# Reshaping a minibinder for the endonuclease VapC

The target is the tRNA(fMet)-specific endonuclease VapC from Gammaproteobacteria: MIAVDTNVLLRYLLEPIDARNPAWQATAAVETIHSADTVFLSDIVLAETEWVLETAFELNKAEIHRALKQLTCNTRFYFEDWNALQCALMDYNEYANVDFSDCLIARRANSKGAKTLYSFESRKKLGALPVVTTLVKP

The starting binder has 72 residues: QLSPEEQEEHKIVAQEEFGLSPEDAERVVKRFVKILEKNGIKYDPEQAMEQFKIFVRVLKQDSPPGEVELVN

Predicted complex (target, then binder):
Amino acid sequence: MIAVDTNVLLRYLLEPIDARNPAWQATAAVETIHSADTVFLSDIVLAETEWVLETAFELNKAEIHRALKQLTCNTRFYFEDWNALQCALMDYNEYANVDFSDCLIARRANSKGAKTLYSFESRKKLGALPVVTTLVKP
Amino acid sequence: QLSPEEQEEHKIVAQEEFGLSPEDAERVVKRFVKILEKNGIKYDPEQAMEQFKIFVRVLKQDSPPGEVELVN
């Protein structure tokens, strides 16, 4: 089993014609990932990947969801909590005003036995999730 | 791991509840089983079915109706 960082994963996901994705790094990322039977992707790497795809590469929500979905259904990859990832992806797509990292935070907490995640996010944002409770002024 | 009988139940659910073709249902069930094995996930039959339905729902999200996107 090997692991890769966010930049290696981004070089794997993105086409080599991007100026920030030089051809030799894209080739090296693909060869490295394909040489291993199992590649570990941490939650931190997944959350950072989502953030970079959104902010640096300006992918929209549907494009980011598809990229993450493709990682989670690829049997080469090994995850910290695959079930929580599937639930987080489901929530990310179903709720328009949520970020993937926040969905993952909530579902990972729920998977560890937390009945709810408390948040200051409104009920129209992260508070819309069934596993989240919005803190409100009395 | 899912038994052959349990895998058949999942194929039926994929076709009847999610509208997948018999071919796509077969592919999705086999992928789910392999993912459970690779990630060391053990379920009782009810948990496996619930997680399978979430898996199919995620695969269909951002896909045309009746289609699933499976890569590699």

The site spans two helical stretches of the target, H65 to C73 and W82 to E94, and the loop between them, with T38 at its edge. The binder meets it with helices 2 and 3 and nearby loops. All structures, and all verdicts on whether binding strengthens, weakens or holds, are computed rather than measured. Each round makes its swaps in the parent sequence, the best design so far.

## 1. What does Q51M do in helix 3?

Q51M is predicted to be very harmful and is dropped. Glutamine rests against target N83, while methionine touches target W82 as well but has no amide for hydrogen bonding. Farther off, binder Q61 and D62 lose hydrogen bonds to the target's M90 backbone and N93, which may outweigh the added packing.

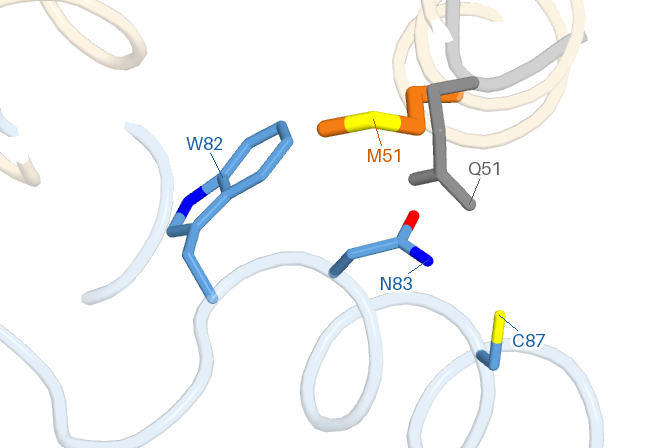
Q51M is shown with the old side chain in gray, the new one in orange, and target W82, N83 and C87 in blue. Here and below, any dashes link polar atoms that lie close in one sampled model; the text counts only contacts that most of the models share.

## 2. How does K38R fare in helix 2?

Predicted binding is weaker with K38R, so lysine stays. Arginine keeps the salt bridge to target D37 and the hydrogen bonds to target T38 and the D37 and T75 backbones. Its packing shifts from target T38 to T75, and binder D62 loses its hydrogen bond to target N93. These modest differences do not clearly explain the decline.

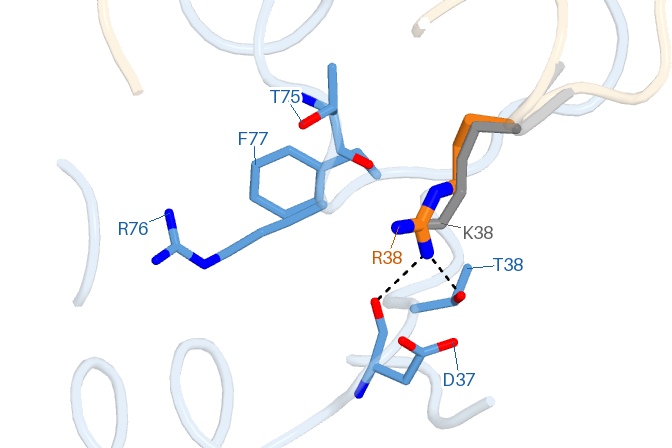
K38R is shown beside target D37, T38 and T75.

## 3. What about K38V at the same position?

K38V is predicted to be helpful and enters the parent sequence. Valine gives up lysine's salt bridge and hydrogen bonds and simply lies against target T75. Those polar links may be worth little here, since they compete with water and require a flexible side chain to hold still.

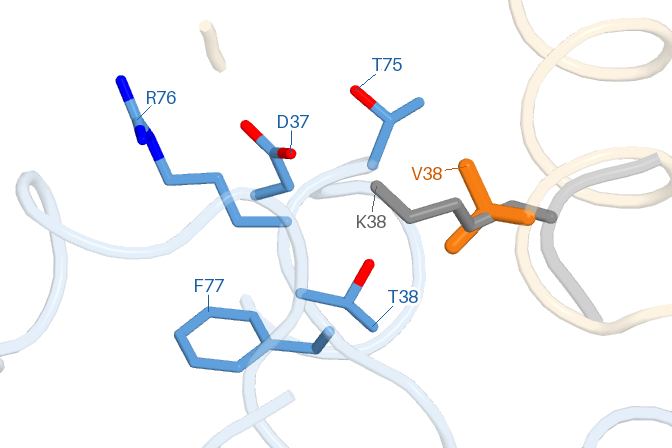
K38V appears with target D37, T38 and T75.

## 4. What follows from R31Y/F32N in helix 2?

R31Y/F32N makes predicted binding far weaker and is discarded. In the parent sequence, R31 hydrogen-bonds to the backbone of target C73, and F32 lies against target W82. The variant cannot be placed reliably on the target. Trading an aromatic ring beside tryptophan for a small amide is a plausible cause, but neither swap is tested alone.

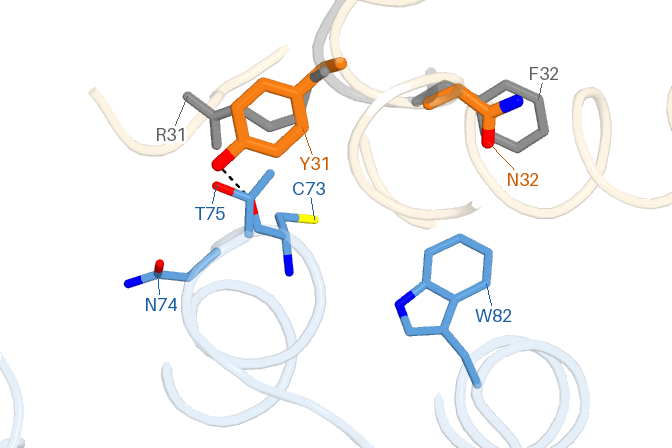
R31Y/F32N is shown near target C73, N74, T75 and W82.

## 5. How does Q61V affect the loop after helix 3?

Q61V is predicted to be harmless but offers no gain, so glutamine stays. Valine retains the packing against target H65 and N93 and the backbone hydrogen bond to target K69. Glutamine's side-chain hydrogen bonds disappear, as do those from binder D62 to target H65 and N93. New packing of binder I54 and L59 against target C87 and K69, respectively, may compensate.

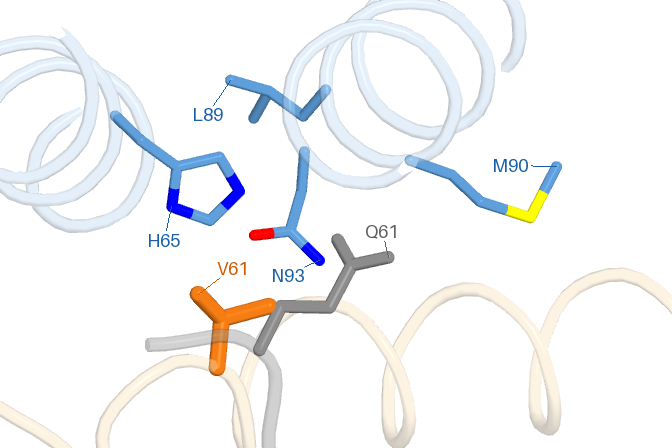
Q61V is drawn among target H65, M90 and N93.

## 6. What happens with L59E/S63Y?

Predicted binding is much weaker for L59E/S63Y, and the pair is set aside. Binder L59, in helix 3, touches target C73, while its backbone and the binder's loop residue S63 both hydrogen-bond to target K69. No dependable bound arrangement emerges for the variant. A charge at a nonpolar contact or a bulky ring in place of serine could each be responsible.

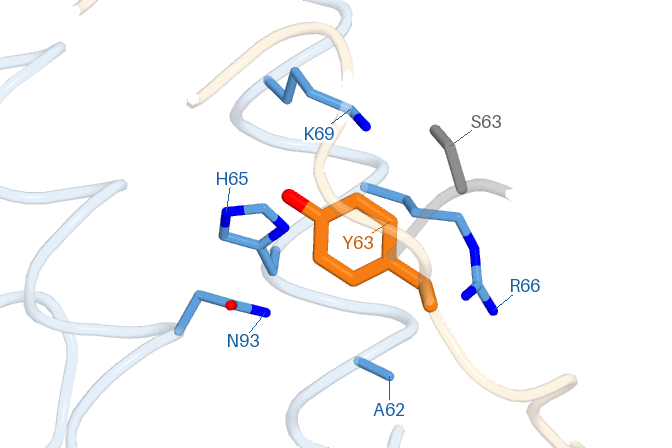
S63Y, with the variant laid onto the earlier design's pose, is shown near target H65, R66 and K69.

## 7. What does the loop pair Q61Y/N72D do?

Q61Y/N72D leaves predicted binding about level, and the parent sequence stands. Tyrosine lies against target A62, H65 and N93 without any of glutamine's hydrogen bonds. At the binder's tip, aspartate loses asparagine's faint contact with target N74. As in round 5, packing at position 61 seems able to stand in for polar contacts.

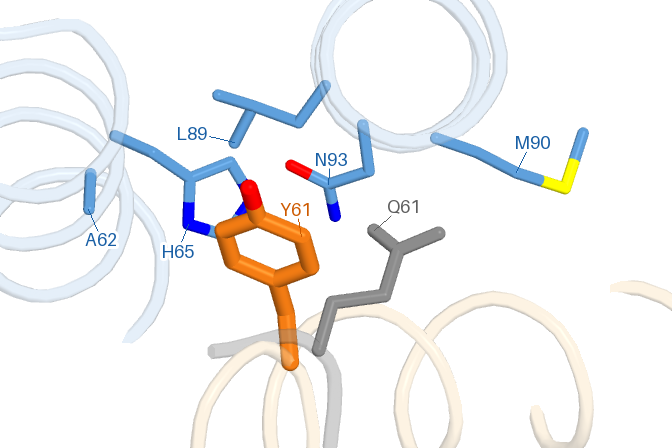
Q61Y appears beside target A62, H65 and N93.

## 8. And the loop pair I41M/Q61K?

I41M/Q61K is predicted to be very harmful and is not kept. Methionine touches target W82 as isoleucine does, and lysine keeps the same contacts as valine in round 5, so the contacts do not explain the drop. A flexible methionine may fit the tryptophan less snugly, or lysine's charge may sit poorly near target K69.

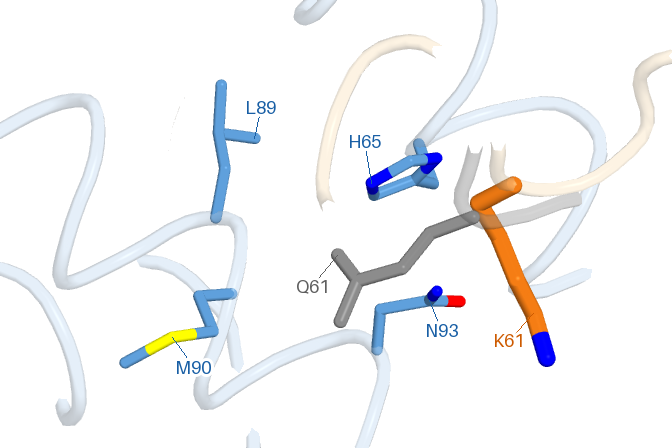
Q61K is shown with target H65, M90 and N93.

## 9. What comes of N39Q/R57K?

Predicted binding is stronger with N39Q/R57K, and both swaps are carried forward. In helix 2, the longer glutamine preserves asparagine's hydrogen bonds to the target's F77 and F79 backbones and its packing against Y78, and also reaches target W82. In helix 3, lysine keeps arginine's contact with target M90 and salt bridge to target E94, and now packs against that glutamate too. Either addition could account for the gain.

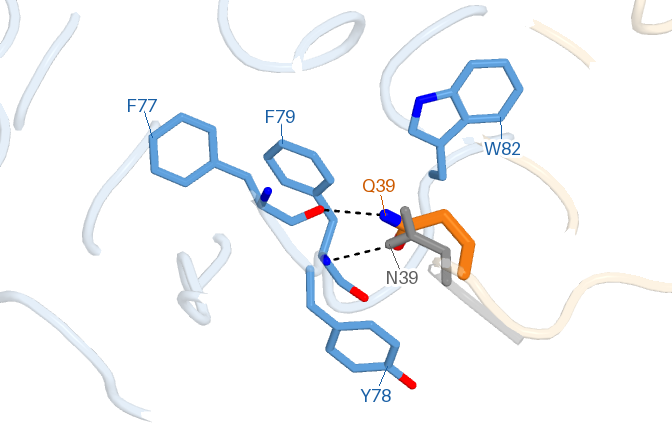
N39Q is drawn with target F77, Y78, F79 and W82.

## 10. How does K60M fare in helix 3?

K60M has no clear effect on predicted binding and is not adopted. Neither lysine nor methionine makes lasting contact with the target, which probably explains why removing the charge matters little. Binder V71 loses its contact with target Q70 at no evident cost.

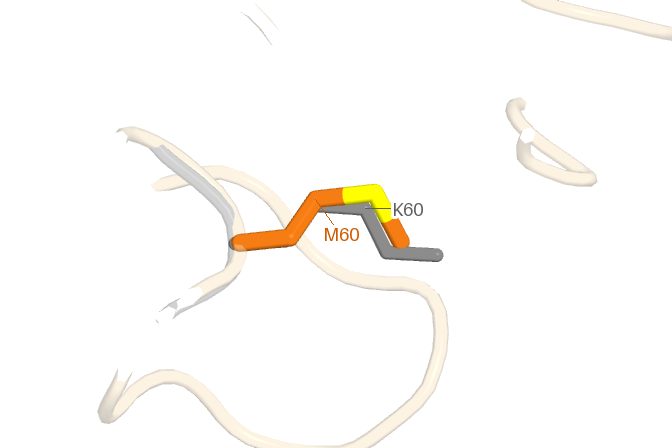
K60M is shown with no target residue close enough to draw.

## 11. What does Q39V do in helix 2?

Q39V sharply weakens predicted binding, so glutamine remains. Its contacts with target F77, Y78, F79 and W82 give way to a model with no trustworthy placement. Unlike asparagine and glutamine, valine has no side-chain amide to bond with the target's loop backbone, a likely reason for the loss.

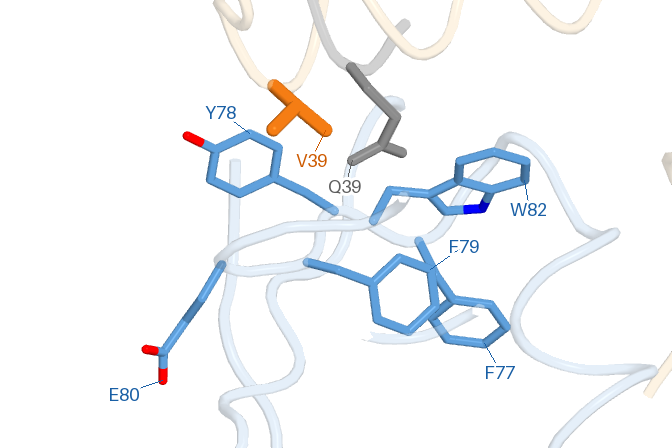
Q39V appears near target F77, Y78, F79 and W82.

## 12. What is the effect of I35F/E69R?

I35F/E69R is predicted to be very harmful and is dropped. Binder I35, in helix 2, nestles against target C73 and W82, while E69 in the binder's tail forms a salt bridge with target R66. The variant's position on the target is uncertain. Phenylalanine may crowd its neighbours, and arginine may repel target R66, but this round cannot separate the two.

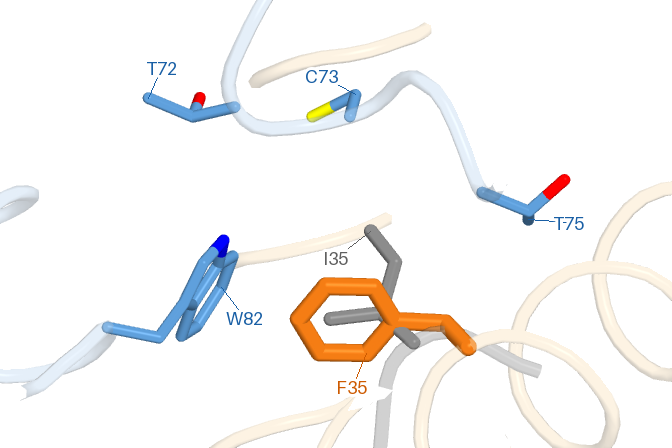
I35F is shown among target T72, C73, T75 and W82.

## 13. What happens with K34N/N72T?

K34N/N72T is predicted to be harmless, though no better, and the parent sequence is retained. In helix 2, lysine's packing against target T75 dwindles to a graze with asparagine. At the binder's tip, threonine loses a marginal contact with target N74. Both contacts appear dispensable.

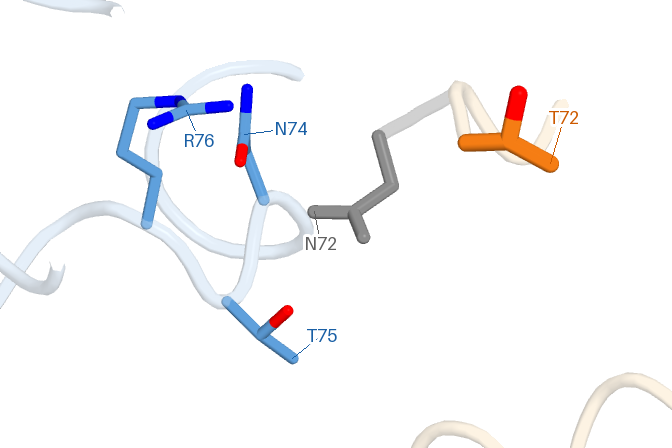
N72T is drawn beside target N74, T75 and R76.

## 14. How do the loop swaps Y43P/D62G fare?

Y43P/D62G gives stronger predicted binding and joins the parent sequence. Tyrosine's packing and hydrogen bond with target N83 vanish, as do aspartate's contacts with target A62, H65, R66 and N93. Neither new residue steadily touches the target, although binder Q51 gains a hydrogen bond to target N83. The contacts hardly explain the improvement. Proline's rigidity or glycine's freedom may favor a suitable loop shape.

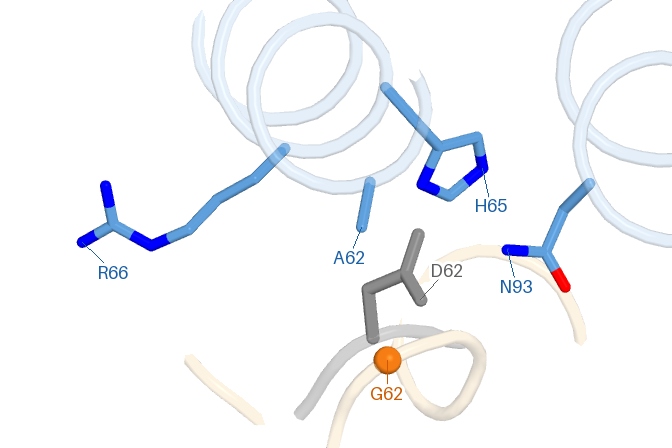
D62G appears with target A62, H65, R66 and N93.

## 15. What does F55N/V58L do in helix 3?

Predicted binding is far weaker with F55N/V58L, and neither swap is kept. Asparagine still touches target W82, leucine retains valine's contacts with target K69, L89 and M90, and both now reach target Q86, asparagine with a hydrogen bond. Binder Q61 loses its bond to the target's M90 backbone. A small amide may poorly replace a ring against tryptophan, or the larger leucine may push the helix out of place.

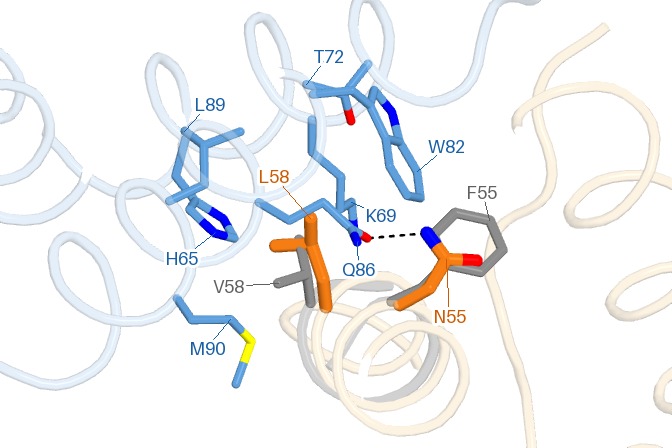
F55N/V58L is shown with target K69, W82, Q86, L89 and M90.

## 16. What comes of V38R in helix 2?

With V38R, predicted binding is about the same, so valine stays. Arginine trades packing against target T75 for hydrogen bonds to target T38 and the D37 and T75 backbones. Rounds 2 and 3 place arginine below valine, so the preference here seems to depend on the rest of the binder.

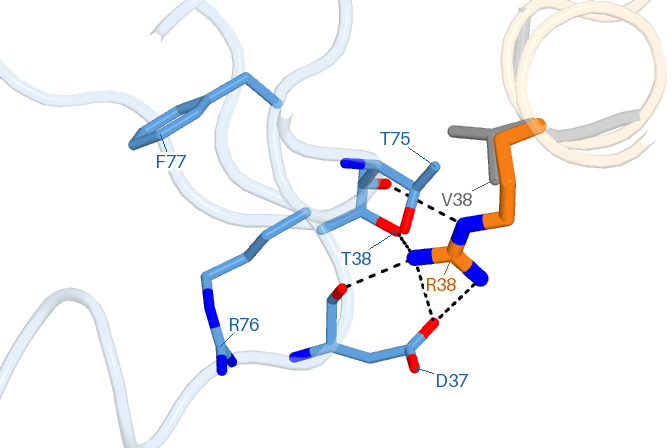
V38R is drawn near target D37, T38 and T75.

## Which design comes out best?

The parent sequence from round 14, carrying K38V/N39Q/Y43P/R57K/D62G, has a confidently modelled interface and far stronger predicted binding than the start.

Its sequence is: QLSPEEQEEHKIVAQEEFGLSPEDAERVVKRFVKILEVQGIKPDPEQAMEQFKIFVKVLKQGSPPGEVELVN

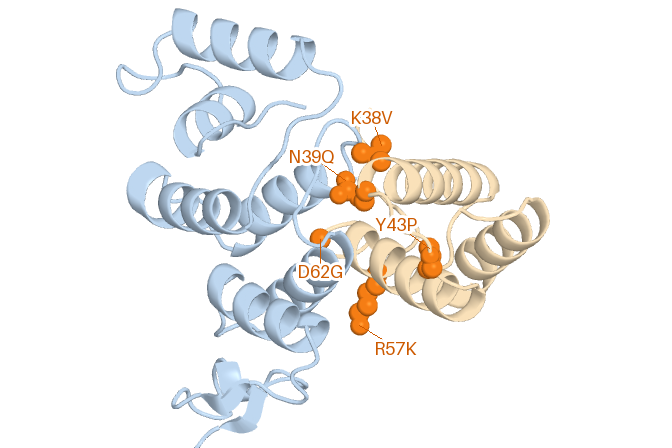
The final complex shows the target in pale blue and the binder in pale orange, with side chains that differ from the start as orange spheres.

## What does VapC want from a binder?

The predictions favor nonpolar side chains around target W82, supplied by binder F32, I35, I41 and F55, with binder V58 against target L89 and M90. Swaps at these positions all come in pairs, so their individual importance is inferred. The predictions also favor an amide at binder position 39 for the target's F77 and F79 backbones, and glutamine over methionine at 51 beside target N83. The best design keeps complementary charges, with binder K57 facing target E94 and binder E69 facing target R66.

Binder positions 34, 60 and 72 look tolerant, valine suffices at 38, and 61 accepts uncharged packing residues. Positions 43 and 62 need no direct contact. The predictions argue against valine at 39 and, less conclusively, against polar or bulkier replacements at the nonpolar contacts, a positive charge at 61, and charge reversal at 69.